# Reading mutations in a minibinder against a DUF4258 protein

The surface covered by the binder consists of a helix near the start of the target chain, the strands beside it and nearby loops. The target is a DUF4258 domain-containing protein from Alphaproteobacteria, and the binder has 78 residues.

Target sequence: MLFYSAHADAVIAARKIEKIWVEKTLAAPDWIEPDPADLTVSRAFKQIEDFGNRVLRVAYRPIGADILVITVFFDRGARR

Starting binder: MEEVIEIAEKYLAYLSKNPTRENVKAFIIFILENFPDEESPNYPQQEEELYRIFLRFEENGGNKGGVEKLLEFFRRLR

This is the structural model for those sequences.
């Protein structure tokens, strides 16, 4: 199950991000890498065709069978 | 930018006494409307620092340490 931090909800509201994009990124990422400063946090990346093919980065923490979405943003520096 | 930092400082003082999810969210939206610039190459690193500060703040029900870290972060954006 997905849970969103207050920070993630605010970024989604402010930055023209749709939760369906976040859900798709977590369900079928193009690639994943660990957060270098916090090994409990992972980063899922996906190119979003519906929004100019920009790459969405979703920072999340697995909590048992659940996922906490920590933040999201379009990462212009990300390589596909 | 000085004006935004000053407003943020006042709001953070209020937030440390009233740290509801709604207040935290409203503050973050205010910050995002003014900075960081999401087109900046530094945005990923700045967003990482912010989310760690806000996660800790939210988990602890808003505390002085979290407020001080947010102020330090915003001063570095100048």
């Amino acid at each position: 199950m997905l849970f969103y931090s207050a920070h993630a909800d605010a970024v989604i509201a402010a930055r023209k991000i749709e939760k369906i994009w976040v859900e798709k990124t977590l369900a079928a990422p193009d690639w994943i890498e660990p957060d270098p400063a916090d090994l409990t946090v992972s980063r899922a990346f996906k190119q979003i065709e519906d929004f100019g093919n920009r790459v969405l980065r979703v920072a999340y923490r697995p909590i048992g069978a659940d996922i906490l979405v920590i933040t999201v943003f379009f990462d212009r520096g990300a390589r596909r | 930018m000085e004006e935004v930092i000053e407003i943020a400082e006042k709001y953070l003082a209020y937030l440390s006494k009233n740290p509801t999810r709604e207040n935290v969210k409203a503050f973050i939206i205010f910050i995002l409307e003014n900075f960081p610039d999401e087109e900046s190459p530094n945005y990923p690193q700045q967003e990482e620092e912010l989310y760690r500060i806000f996660l800790r703040f939210e988990e602890n029900g808003g505390n002085k340490g979290g407020v001080e870290k947010l102020l330090e972060f915003f001063r570095r954006l100048r």

All structures and outcomes here come from computation, with no experiment behind them. Every mutation is in the binder, and each variant is built on and compared with the running best, initially the starting design.

## E to A at position 39, E to L at position 48

What follows from removing two acidic side chains?

Result: The variant is disfavored by the calculation. Binder E39, in a loop, forms a salt bridge with target R76, and E48, in helix 3, forms one with target R43. No reliable pose emerges without them. Lost charge pairing is a plausible cause, though neither mutation is tested alone.

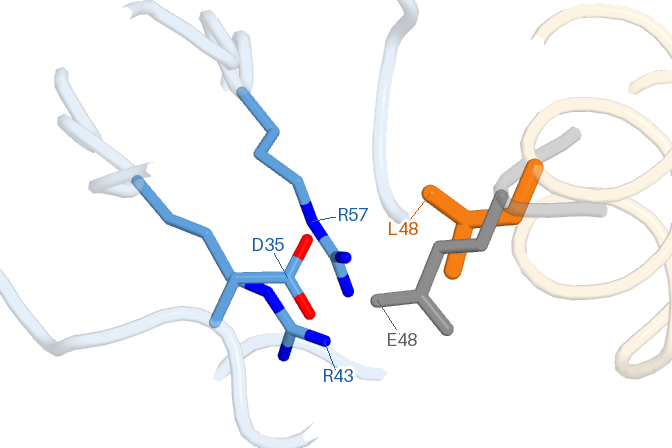
E to L at position 48 near target D35, R43 and R57, with the old side chain gray, the new one orange and target residues blue. The close-ups each come from a single predicted structure, whose polar contacts are dashed; a bond that most other predictions lack is treated as absent in the text.

## I to G at position 28, E to D at position 39

How do two smaller residues fare?

Result: This variant outperforms in silico and becomes the running best. In helix 2, I28 rests against target H7 and A10, whereas glycine only grazes A10. D39 keeps the salt bridge to target R76 but loses the packing and backbone hydrogen bond. Binder V24 now reaches target A6 and binder I29 reaches target A13, suggesting that the helix settles closer.

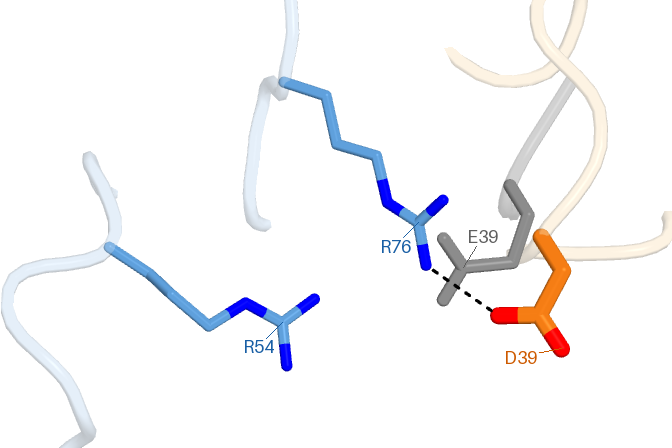
E to D at position 39, with target R54 and R76.

## R to K at position 21, E to M at position 47, F to M at position 54, E to D at position 58

What happens when helices 2 and 3 change together?

Result: The modelled interaction gets weaker. K21 still touches target A6 but lacks the arginine's hydrogen bond to the target Y4 backbone and salt bridge to target D9. M47 trades hydrogen bonds with target H7 and T71 for packing against V11, keeping F73. M54 stays against target H7, while D58 loses the hydrogen bond to the target A6 backbone. The lost polar contacts may matter, but no single mutation can be blamed.

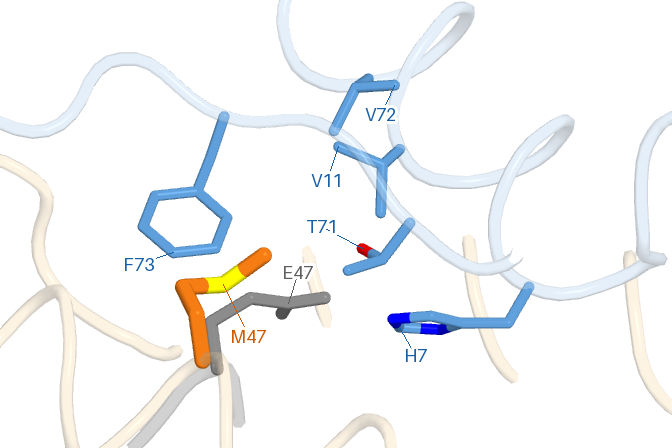
E to M at position 47, with target H7, V11, T71 and F73.

## K to V at position 25, E to M at position 47

What if two charged residues become nonpolar?

Result: The calculation rates the variant about level with the running best, which stays. Position 25, in helix 2, shifts from target D9 and A10 to A6 and A10. M47 again lies against target V11 and F73, so the glutamate's hydrogen bonds appear replaceable.

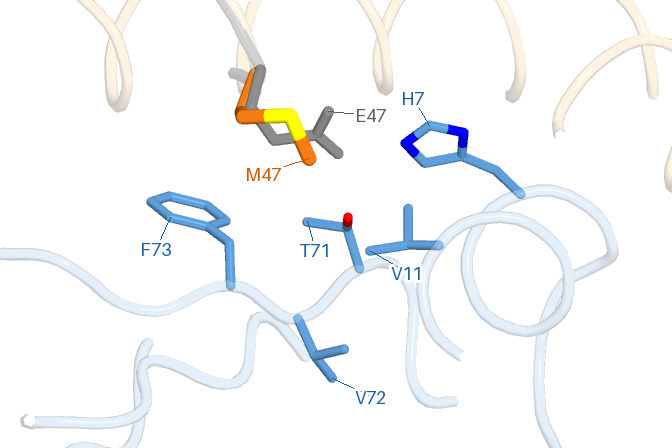
E to M at position 47, with target H7, V11, T71 and F73.

## L to H at position 32, E to F at position 47

How are rings received at these positions?

Result: The variant is far inferior by the score and has no dependable pose. Binder L32, in helix 2, normally nestles among target A10, V11, A14 and R15. Histidine may be too polar for that patch, or phenylalanine too rigid beside target F73.

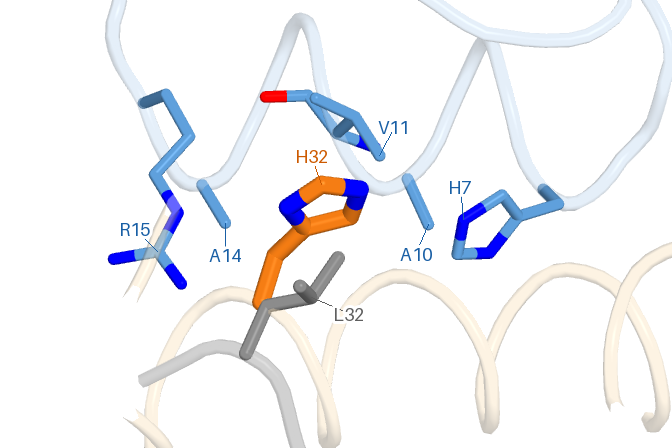
L to H at position 32, overlaid on the earlier pose, with target A10, V11, A14 and R15.

## E to M at position 47, Y to A at position 51

What comes of these neighboring mutations in helix 3?

Result: The variant is predicted to bind more tightly, and both mutations carry forward. Y51 hydrogen-bonds to target D35 and covers A59, I70 and T71; the small alanine instead meets target H7 and T71. M47 contacts target V11 and F73, and binder E48 gains contact with F73. Since M47 brings no gain in its earlier combinations, removing the tyrosine's bulk may be what helps.

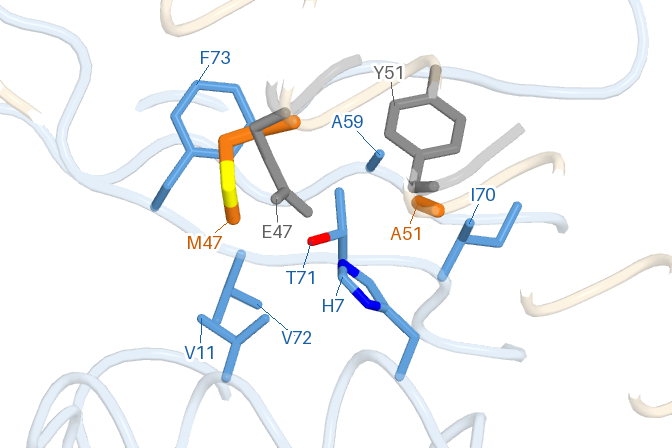
E to M at position 47 and Y to A at position 51, with target H7, V11, I70, T71 and F73.

## M to L at position 47, L to Q at position 50

How does a branched residue paired with a polar one compare?

Result: It underperforms badly in silico, with no trustworthy placement. Binder M47 lies against target V11 and F73, and binder L50 against target H7. Leucine may lack methionine's flexible reach, or glutamine may put a polar group where packing is needed.

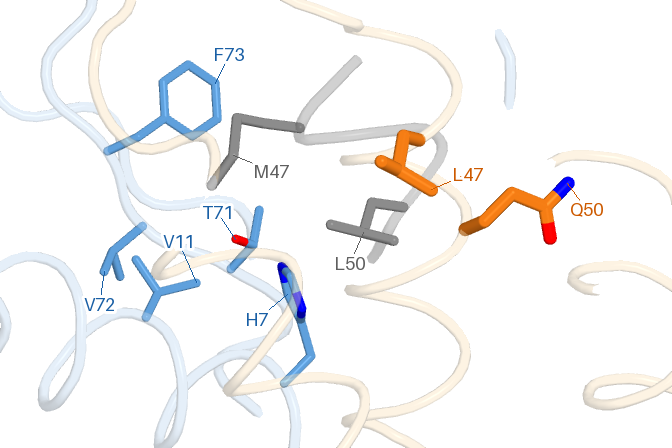
M to L at position 47 and L to Q at position 50, overlaid on the earlier pose, with target H7, V11 and F73.

## K to L at position 25, E to Q at position 59

What does neutralizing these two residues do?

Result: Predicted binding is essentially unchanged, so the running best stays. L25 touches target D9 and A10 just as lysine does, suggesting that the carbon chain matters more than the charge. Loop residue E59 only brushes target R61, and glutamine makes no lasting contact.

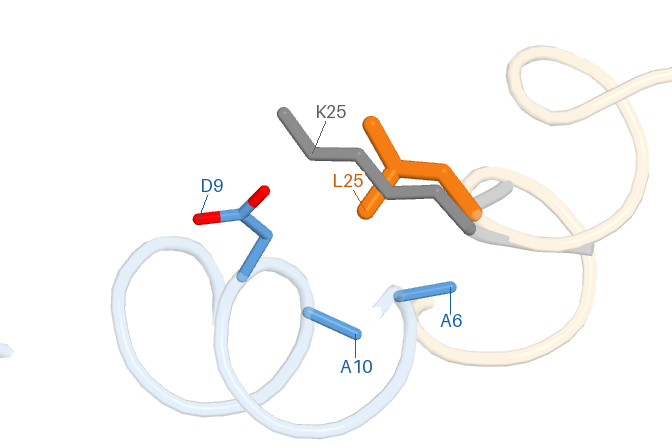
K to L at position 25, with target A6, D9 and A10.

## A to L at position 51, E to H at position 58

What happens with a larger aliphatic residue and a ring in helix 3?

Result: The calculation strongly disfavors the variant and cannot place it reliably. Leucine may crowd target H7 and T71, although the earlier design accommodates tyrosine here. Histidine may instead fail to reproduce E58's packing and backbone hydrogen bond at target A6.

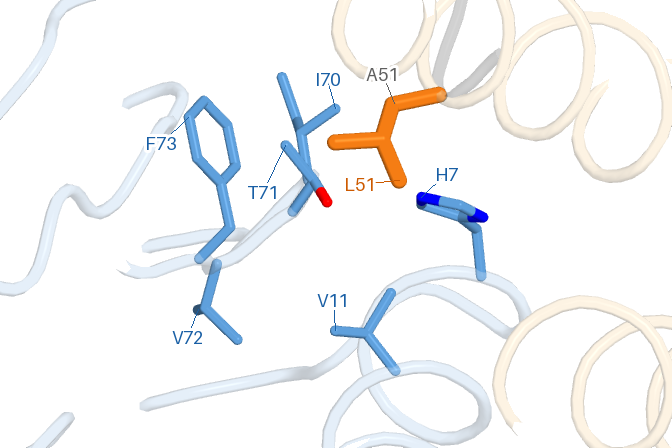
A to L at position 51, overlaid on the earlier pose, with target H7, I70 and T71.

## I to F at position 5, R to K at position 21, K to V at position 25, I to K at position 29

How does this set in helices 1 and 2 perform?

Result: The modelled interaction gets stronger, and all four mutations are kept. This time K21 preserves the arginine's contacts with target Y4, A6 and D9. V25 adds target A6 to D9 and A10, K29 keeps target A10 and A13, and binder M47 gains target H7. Position 5 stays off the interface. Broader packing may explain the gain, but the credit cannot be divided.

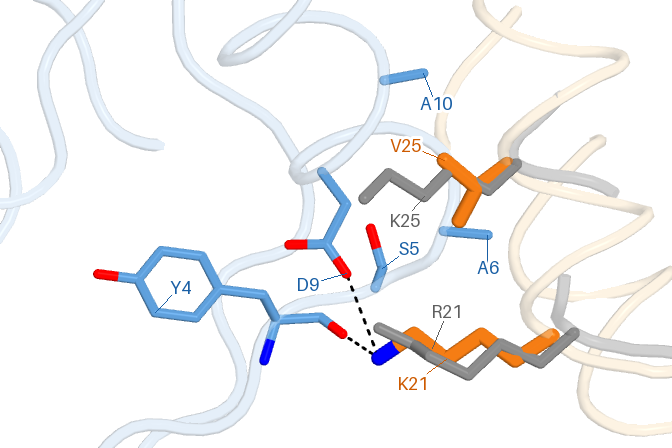
R to K at position 21 and K to V at position 25, with target Y4, A6, D9 and A10.

## E to D at position 58

What does shortening this side chain by one carbon do?

Result: The variant is predicted to bind far more weakly, and its pose is uncertain. Binder E58 packs against target A6 and hydrogen-bonds to its backbone. Aspartate has the same charge, so reach or geometry is the likely difference.

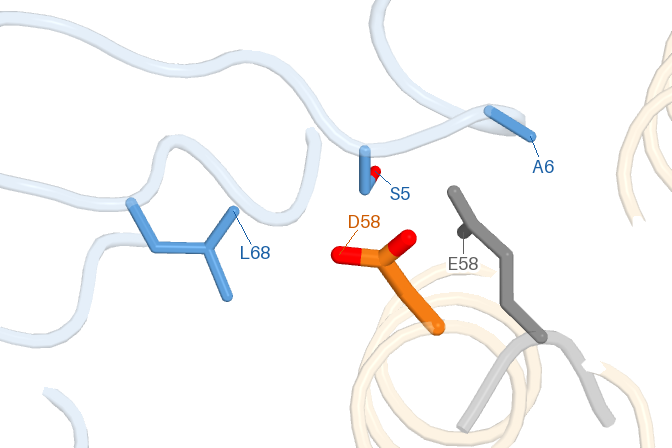
E to D at position 58, overlaid on the earlier pose, with target S5, A6 and L68.

## L to D at position 32, E to D at position 58

How does the design respond to aspartate at both sites?

Result: By the score, it is greatly inferior. D32 gains a salt bridge to target R15 but loses A10 and V11, and D58 has no steady partner. Binder E38 pairs with target R76, while binder V25, K29 and F35 each lose a contact. D58 alone is already costly, so the effect of D32 is unclear.

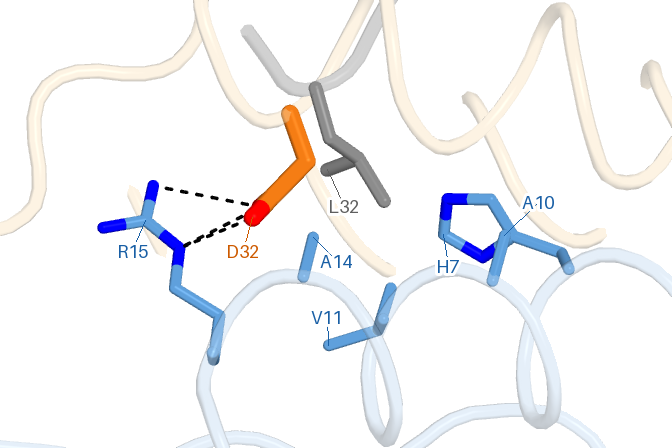
L to D at position 32, with target A10, V11, A14 and R15.

## V to I at position 24, R to T at position 52

What follows from enlarging one residue and uncharging another?

Result: The variant is favored by the calculation and becomes the running best. I24, like valine, rests against target A6, perhaps more snugly. T52, in helix 3, gives up a salt bridge to target D35, and binder E59 loses one to target R61. The contacts do not clearly explain the gain.

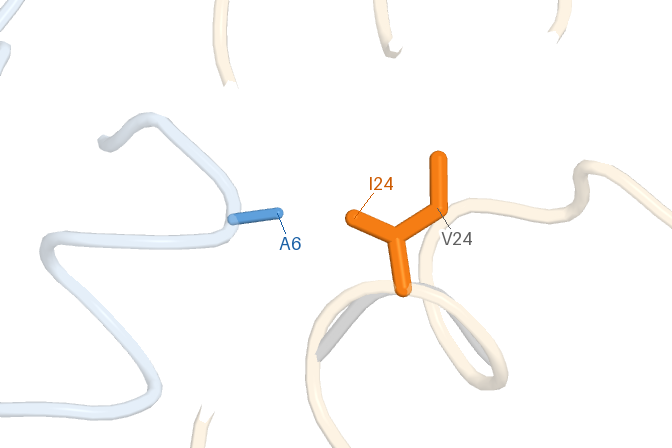
V to I at position 24, with target A6.

## E to D at position 58

How does this mutation fare alongside I24 and T52?

Result: The modelled interaction gets much weaker. Aspartate keeps the hydrogen bond to the target A6 backbone here but loses the packing against A6, and binder L55 leaves target L68. The hydrogen bond alone therefore seems insufficient.

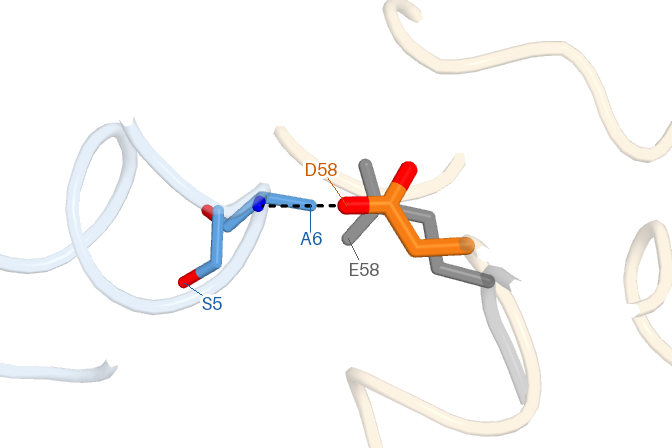
E to D at position 58, with target S5 and A6.

## N to I at position 63

What does a nonpolar residue in helix 4 do?

Result: The variant is superior by the score, and I63 is kept. Neither residue steadily contacts the target, so the effect is presumably indirect. Binder E58 gains packing against target S5, while binder L55 loses target L68, a contact that thus looks dispensable.

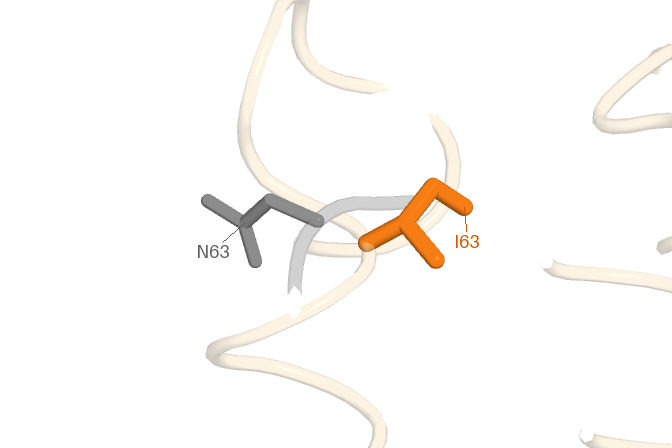
N to I at position 63, with no target residue near enough to draw.

## K to M at position 21, E to A at position 58

What happens when both residues lose their polar ends?

Result: Predicted binding is far weaker, with no credible pose. Methionine cannot make lysine's bonds to target Y4 and D9, and alanine cannot make glutamate's bond to the target A6 backbone. Either loss could unseat the binder.

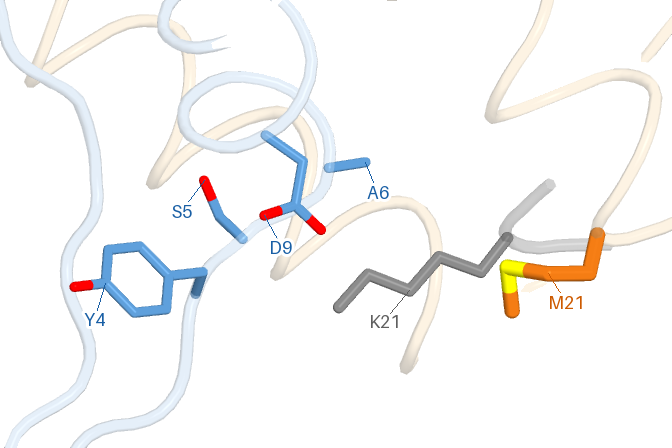
K to M at position 21, overlaid on the earlier pose, with target Y4, A6 and D9.

## F to L at position 54, E to D at position 58

How does trimming both helix 3 residues compare?

Result: The variant underperforms heavily in silico and finds no dependable pose. F54 normally lies against target H7, and E58 against target S5 and A6. D58 could account for the whole drop, so little can be concluded about L54.

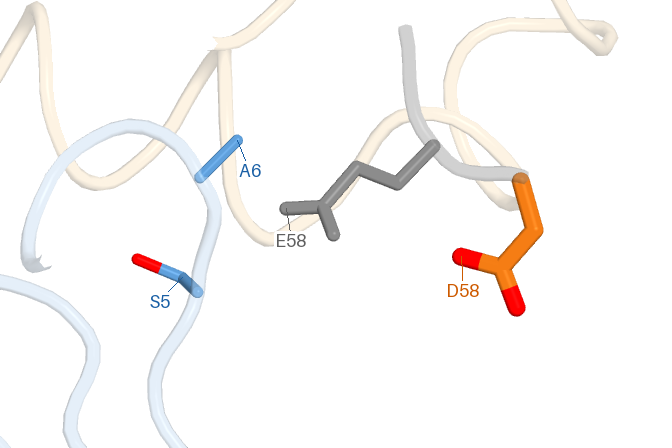
E to D at position 58, overlaid on the earlier pose, with target S5 and A6.

## What this target wants from a binder

The overall best design is the variant that introduces I63. It is far superior to the start by the score, and its predicted interface is confident.

Final binder: MEEVFEIAEKYLAYLSKNPTKENIVAFGKFILENFPDEDSPNYPQQMEELATIFLRFEENGGIKGGVEKLLEFFRRLR

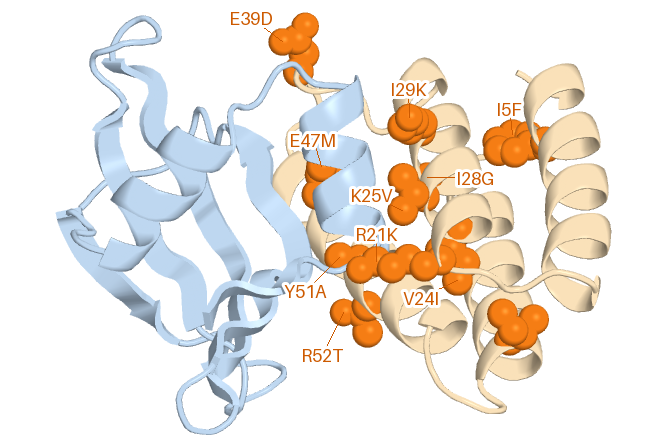
The final complex, with the target pale blue, the binder pale orange and side chains that differ from the start as orange spheres.

The predictions favor close packing along the target helix, from A6 to R15. Binder I24, V25, the chain of K29, and L32 supply it, with glycine at position 28. From helix 3, flexible M47, L50, small A51 and F54 gather around target H7. Binder Y43, P44 and M47 cover target F73, and binder L55 meets target I70.

Polar contacts border this core. The favored designs keep a long basic residue at position 21 for target Y4 and D9, an acid at 39 for target R76, and glutamate at 48 for target R43 and R57. Most were changed only in combination, so their individual importance is inferred.

The clearest preference is for glutamate at position 58, against target S5 and A6, where even aspartate is strongly disfavored. The calculations also caution, from combined mutations only, against polar residues at 32 and 50, phenylalanine or leucine at 47, leucine at 51, and removing the charges at 21, 39 and 48.